# A minibinder against a Hydrogenophaga polyketide cyclase

The target is a polyketide cyclase, or possibly one domain of it, from an unclassified Hydrogenophaga.

Target sequence: MLIEHRITISTPPGPIFQIYADVPHWRQWDPDTRAATLDGPLAAGSRGTLTPTQGNTVPMVVTFADPARGFTVESRIPLLLRMVFEHEMTPLGPSQTEVVHRVTLSGLLSSLIGPALKRQLDAGLPVTLARLKQMAETGSPD

Starting binder, 90 residues: MSKEDLEELKEAMREAEEILGLPEEENRSEAAKEKMIELTRRILEVAKRNGEDVSAAEEGLEKVPEDANLVYWLLFIVKFRYEPLIEAAE

Predicted structure:
């Protein structure tokens, strides 16, 4: 199962990636995340935890990160559910970036929970993207 | 669903909410694991009687019963999936 939403942000990728890299403050742009930690920088191989606003803390691992392209994390409950969160940046011009947030769901219980989770993410991801846009555009004084 | 099924589902969901809400050190004990397995079975039995395809969750129950953490998450997901049946019947 795949859920995808996008927005155009009036900054280059750098300011956006700085917001992404500030992992302890993810709740500022992602209202569905109460807390997140990493044992290192936002870089491939870093491991940590994600605590959603509702539910328990789950492990996460960064599987990809590039300051010009975005980052990907994976959160997995072994056997039962696997969620991949992609955050993709594509420059559209010197001060304009297209940002895509994409969630992929797999695992034994994915068909059971998938439709409900899709409804939740279709409601939430546009809000997350709008907050990210506001933070990037107001925090970029250039 | 019948009144009896609705009451059985409500009781199971209430007990599930209680045990899922305990601190992690409490709901990962062996006793908690056994209770969560029981609750999962109770919920799935009612859902199945009422026409739900519970086969993925039944497979989960067969594959995870020795791991209290996975049993916790199985019950959490099963509760999330089937709790709305109560609202639909009310």
């Amino acid at each position: 199962m795949l859920i995808e939403h996008r927005i155009t942000i009036s900054t280059p990728p750098g300011p956006i990636f700085q917001i992404y890299a500030d992992v302890p403050h993810w709740r500022q742009w992602d209202p569905d995340t109460r807390a997140a930690t990493l044992d290192g920088p936002l870089a491939a191989g870093s491991r940590g935890t994600l605590t959603p606003t509702q539910g328990n803390t789950v492990p996460m691992v960064v599987t990809f990160a590039d300051p010009a392209r975005g980052f990907t994390v994976e959160s997995r409950i072994p056997l039962l559910l696997r969620m991949v969160f992609e955050h993709e940046m594509t420059p559209l011009g010197p001060s304009q970036t297209e940002v895509v947030h994409r969630v992929t769901l797999s695992g034994l219980l994915s068909s059971l929970i998938g439709p409900a989770l899709k409804r939740q993410l279709d409601a939430g991801l546009p809000v997350t993207l709008a907050r990210l846009k506001q933070m990037a555009e107001t925090g970029s004084p250039d | 669903m019948s009144k009896e099924d609705l009451e059985e589902l409500k009781e199971a969901m209430r007990e599930a909410e209680e045990i899922l809400g305990l601190p992690e050190e409490e709901n990962r004990s062996e006793a908690a694991k056994e209770k969560m397995i029981e609750l999962t079975r109770r919920i799935l039995e009612v859902a199945k009687r009422n026409g739900e395809d519970v086969s993925a969750a039944e497979e989960g129950l067969e594959k995870v019963p020795e791991d209290a953490n996975l049993v916790y998450w199985l019950l959490f997901i099963v509760k999330f999936r089937y709790e709305p049946l109560i609202e639909a019947a009310e």

The target's site combines a hydrophobic patch (I77, L79, L80, L81, L108, L109), a helix carrying L112, I113, A116, L117 and Q120, and a polar loop from Q54 to T57. The binder meets it mainly with helix 4, flanked by helix 3.

Every structure and binding effect here is computed, not measured. Each step edits the binder and is compared with the incumbent, the best design so far.

## Helices 3 and 4 at the hydrophobic patch

Do G to W at position 60 and Y to Q at position 72 compromise recognition of the target? Yes, predicted recognition is severely compromised, and the starting design stays. Binder G60 lay close to target L80 and L108, and binder Y72 hydrogen-bonded to target N56. The variant yields no reliable complex, so crowding by tryptophan is only a guess.

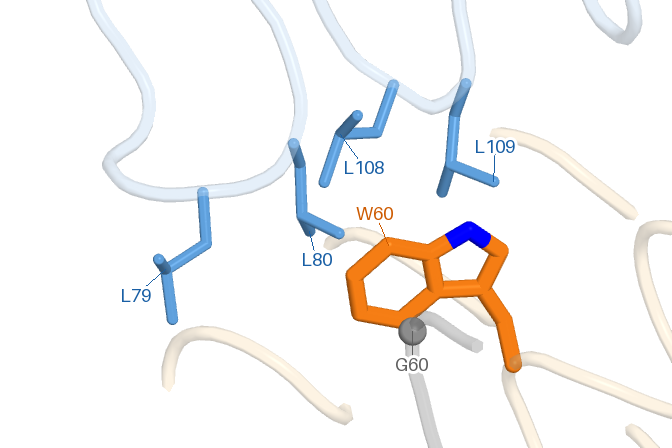
G to W at position 60 near target L80 and L108, with the old side chain gray, the new one orange and target residues blue. Each close-up shows one of several predicted models, with close polar atoms joined by dashes; the discussion ignores those that don't recur across predictions.

What consequence do G to P at position 60 and I to Q at position 77 have for binding? Predicted binding weakens, and both are dropped. Proline packs against target L80, L108 and L109, while glutamine keeps isoleucine's contacts with target L81 and L109 and adds I113. Despite these gains, proline may strain helix 3, and a polar amide may suit this greasy patch poorly.

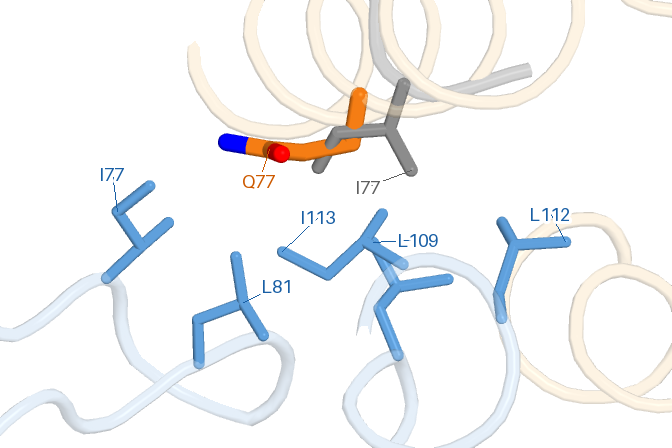
I to Q at position 77, with target L81, L109 and I113.

With D to R at position 53 and L to T at position 74, does the binder become less sticky? No, it is predicted to be about equally sticky, so the incumbent stands. Arginine gives up a marginal contact with target L112, and threonine still meets target L109. Gains and losses elsewhere may cancel.

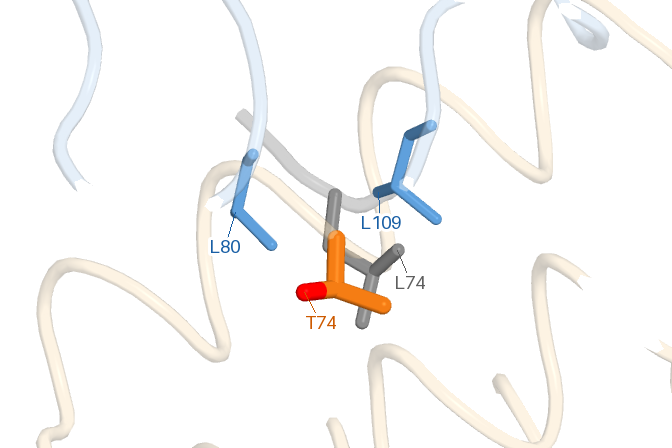
L to T at position 74, with target L80 and L109.

Do E to D at position 59 and I to V at position 77 compromise recognition? Yes, modelled recognition suffers, and neither is kept. Aspartate only grazes target L108, where glutamate packed, and valine retains target L109 but loses L81. Both side chains are a carbon shorter, which probably loosens the fit.

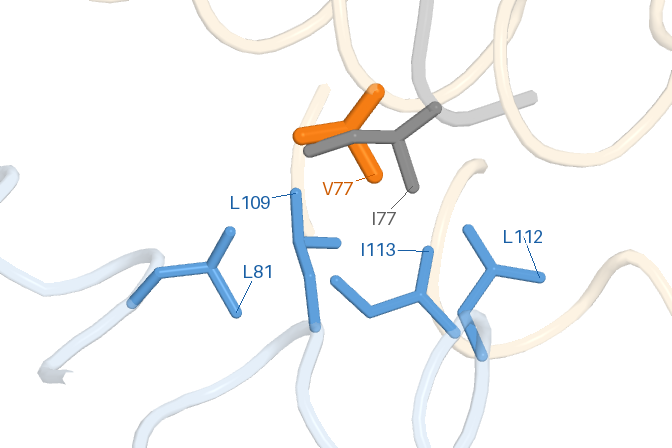
I to V at position 77, with target L81 and L109.

How do A to E at position 31 and I to M at position 77 affect binding? Predicted binding strengthens, and both enter the incumbent. Position 31, in helix 2, has no lasting target contact either way. Methionine keeps target L81 and L109 and adds L80 and I113. Its long, flexible, nonpolar chain plausibly fills the patch better, though the edits are not tested separately.

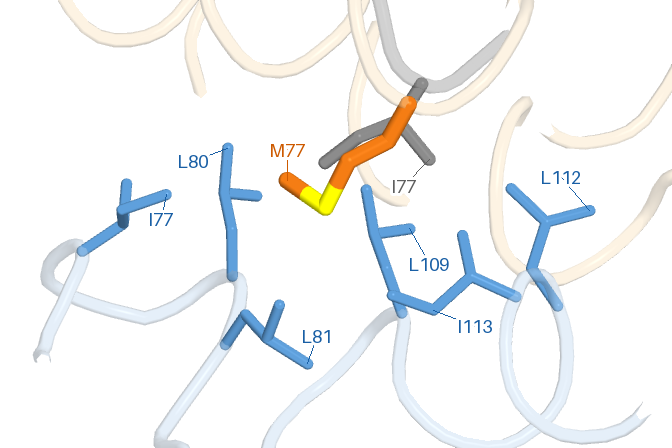
I to M at position 77, with target L80, L81, L109 and I113.

## Helix 4 and its neighbors

With L to W at position 70 and F to T at position 76, is the binder less sticky? Yes, far less in the prediction, and both are discarded. Tryptophan rests on target L79 instead of L80. Threonine trades phenylalanine's packing on target G55 for a hydrogen bond to N56. Added bulk at 70 or the lost ring at 76 could be responsible.

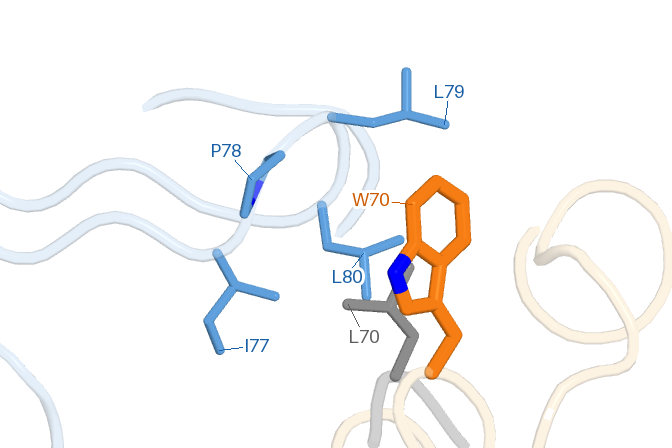
L to W at position 70, with target L79 and L80.

Do E to L at position 59 and F to Y at position 80 compromise recognition? No, computed recognition is essentially unaffected, and the incumbent remains. Leucine lies against target L108 as glutamate did. Tyrosine preserves the packing on target I113, A116 and L117, adding hydrogen bonds to Q120 and the backbone of A116 and L117. These may merely replace bonds to water.

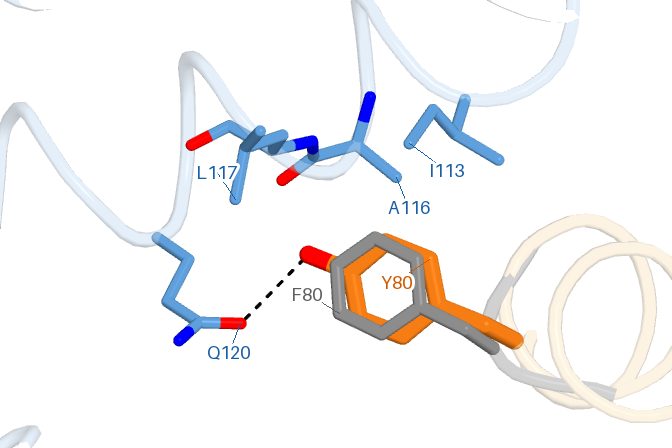
F to Y at position 80, with target I113, A116, L117 and Q120.

What do A to Y at position 56 and V to A at position 64 do to binding? Predicted binding becomes much weaker, so neither stays. Binder A56 brushed target L108, L109 and S111, whereas tyrosine packs on S111 alone. Alanine at 64 loses valine's light touch on target L79 and L80, and binder L74 leaves target L109. The large ring may wedge the surfaces apart.

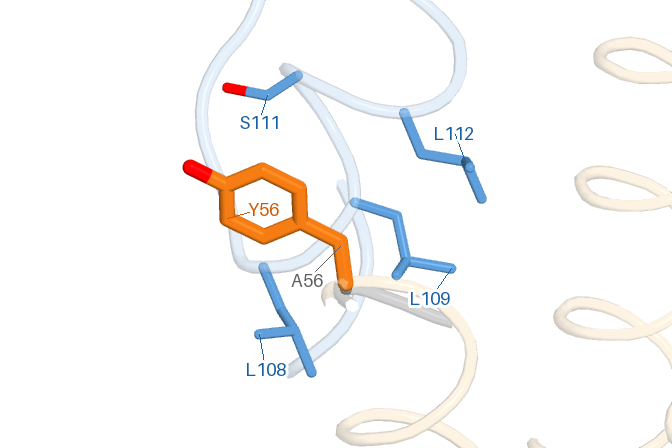
A to Y at position 56, with target L108, L109 and S111.

With F to L at position 80 and R to Q at position 81, does the binder lose stickiness? Yes, it is predicted to be less sticky, and the pair is dropped. Glutamine preserves arginine's packing and backbone hydrogen bond at target L112. Leucine loses phenylalanine's hold on target I113, A116 and L117, making its shorter reach the likelier cause.

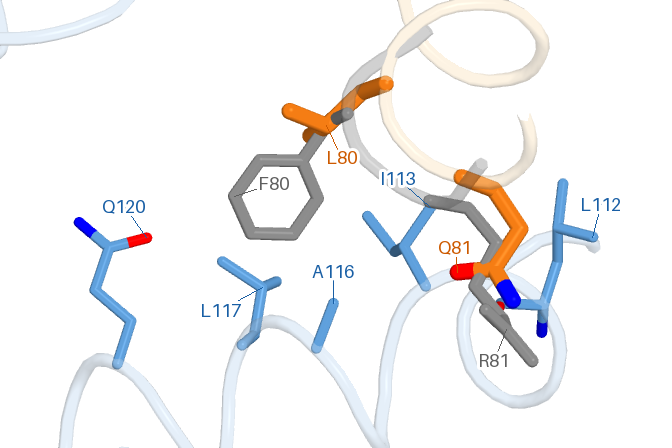
F to L at position 80 and R to Q at position 81, with target L112, I113, A116 and L117.

Do L to I at position 70 and V to I at position 78 compromise recognition? Yes, drastically in the model, and the incumbent holds. Binder L70 packed against target L80, and binder V78 just reached target L112. No dependable complex emerges for the variant, so contacts cannot explain the loss.

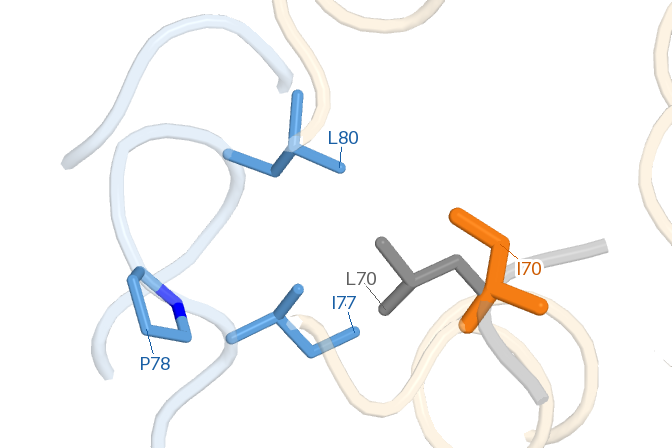
L to I at position 70, with target I77, P78 and L80.

What consequence do E to W at position 59 and W to M at position 73 have? Computed binding becomes much weaker, and both are rejected. The new tryptophan still meets target L108, but binder K63 leaves target L79. At 73, the old ring spanned target N56, V58 and I77, while methionine reaches only I77. That broad ring may be hard to replace.

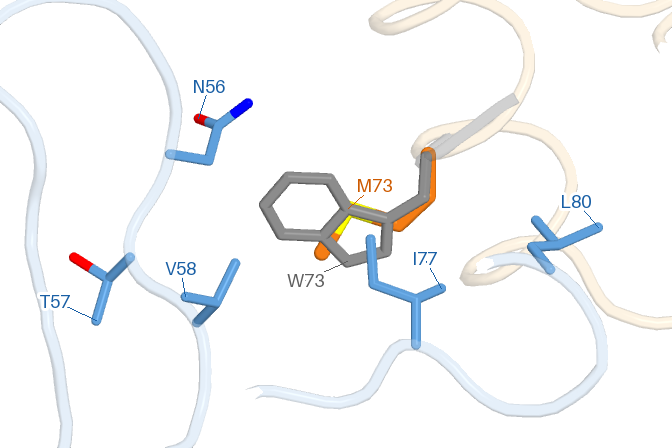
W to M at position 73, with target N56, V58 and I77.

With E to N at position 59 and M to S at position 77, is the binder less sticky? Yes, predicted stickiness falls sharply, and neither is retained. Asparagine only skims target L108. Serine loses target L80 and keeps just glancing contact with L81, L109 and I113. Small and polar, it probably leaves the patch unfilled.

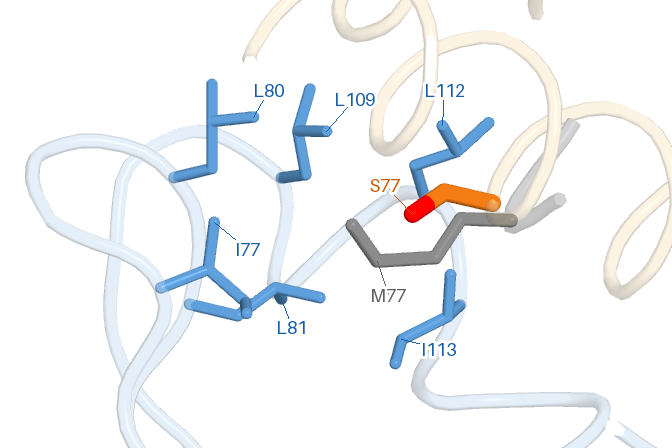
M to S at position 77, with target L80, L81, L109 and I113.

Do L to F at position 70 and L to M at position 74 compromise recognition? Yes, predicted recognition is badly compromised, and the incumbent stays. Methionine maintains the contact with target L109. Phenylalanine shifts from target L80 to L79, as tryptophan did, and binder K63 again moves from target L79 to L108. A ring at 70 may be too bulky.

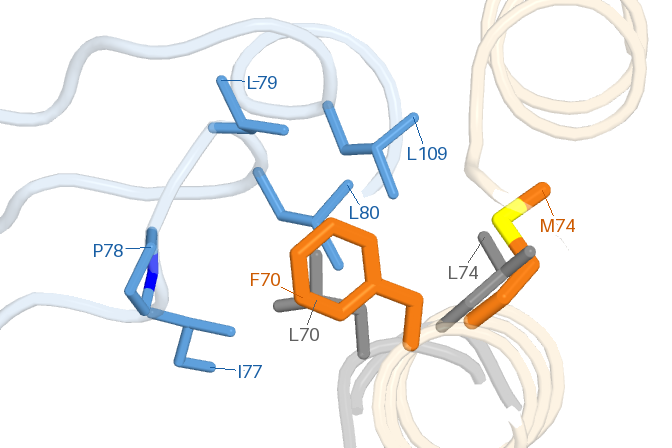
L to F at position 70 and L to M at position 74, with target L79, L80 and L109.

## The polar loop and the target's helix

How do R to K at position 28 and E to Q at position 90 affect binding? Modelled binding becomes stronger, and both are carried forward. Neither old residue held the target, and of the new ones only lysine grazes target N56. Binder L74 leaves target L109, but binder E24 now packs on target N56 and hydrogen-bonds to the side chain and backbone of T57. The benefit may be indirect, through a resettled binder loop.

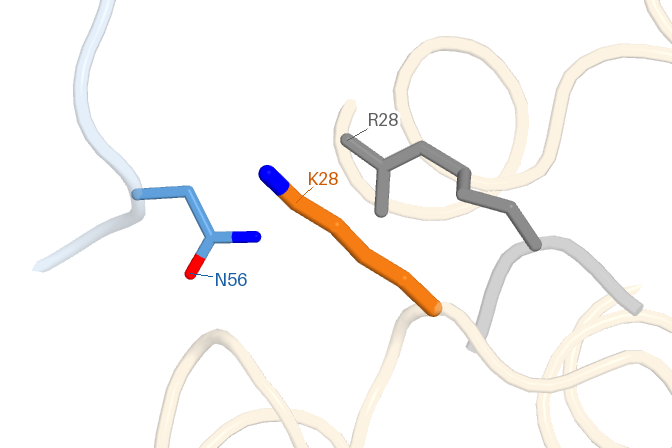
R to K at position 28, with target N56.

With L to I at position 70 and F to Y at position 80, does the binder become less sticky? No, its expected stickiness is about the same, and neither is adopted. Leucine at 70 now rests on target P78, and isoleucine adds L80. Tyrosine repeats its hydrogen bonds to the target's helix without evident benefit. Tolerance of isoleucine here casts suspicion on its earlier companion at 78, though the background differs.

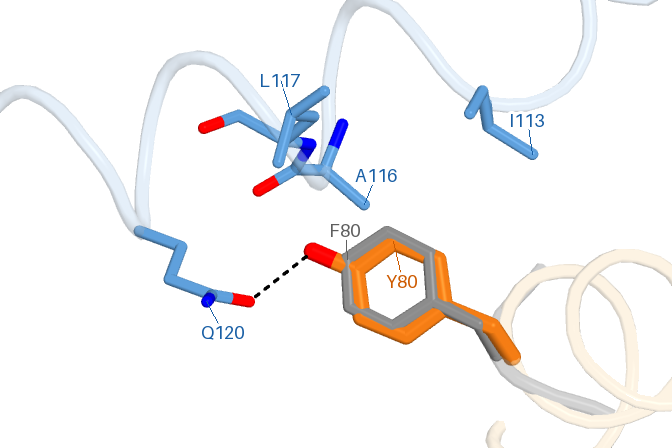
F to Y at position 80, with target A116, L117 and Q120.

Do S to T at position 29 and F to M at position 80 compromise recognition? No, predicted recognition hardly changes, so the incumbent stands. Loop position 29 makes no stable target contact either way. Methionine loses target L117 but keeps I113 and A116, suggesting that reach matters more here than aromaticity.

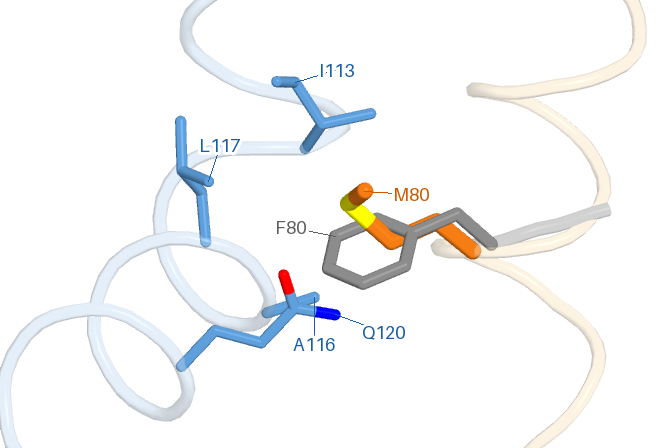
F to M at position 80, with target I113, A116 and L117.

What do E to D at position 24 and M to Q at position 77 do to binding? Predicted binding weakens, and both are dropped. Aspartate keeps target N56 but loses the hydrogen bonds to T57, probably for lack of length. Glutamine loses target L80 and again puts an amide among hydrophobic residues. Either could account for the decline.

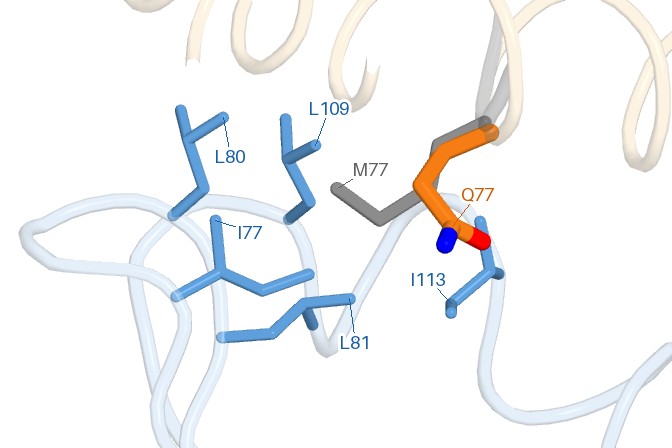
M to Q at position 77, with target L80, L81, L109 and I113.

## What the target wants

The best design carries R to K at position 28, A to E at position 31, I to M at position 77 and E to Q at position 90. It is predicted to bind far better than the start, with a confidently modelled interface.

Final sequence: MSKEDLEELKEAMREAEEILGLPEEENKSEEAKEKMIELTRRILEVAKRNGEDVSAAEEGLEKVPEDANLVYWLLFMVKFRYEPLIEAAQ

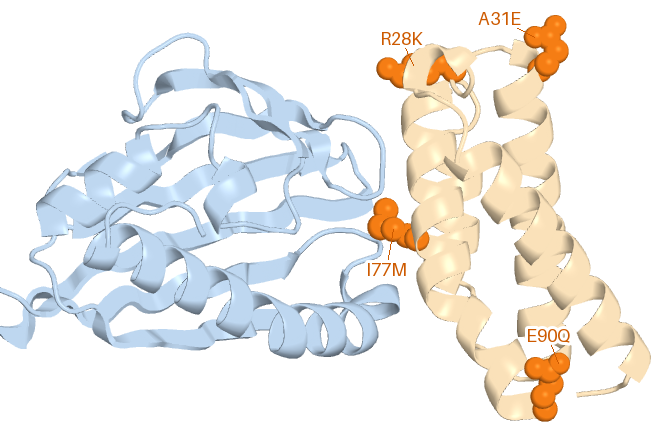
The final complex, with the target pale blue, the binder pale orange and side chains that differ from the start as orange spheres.

The predictions favor a long nonpolar side chain, methionine among those tried, at binder position 77, reaching target L80, L81, L109 and I113. Binder position 80 suits F, Y or M against the target's helix, while binder R81 and Y82 rest on target L112. At the target's polar loop, the predictions favor keeping the binder's aromatic Y72, W73 and F76, with hydrogen bonds from binder E24 and N27. Binder position 59 appears to suit E or L against target L108, and position 70 an aliphatic residue near target P78.

Because the edits come in pairs, individual blame remains an inference. The predictions nonetheless disfavor short or polar residues at binder position 77, shortening at 24 or 59, leucine at 80, proline at 60, and bulky rings at 56, 60 or 70.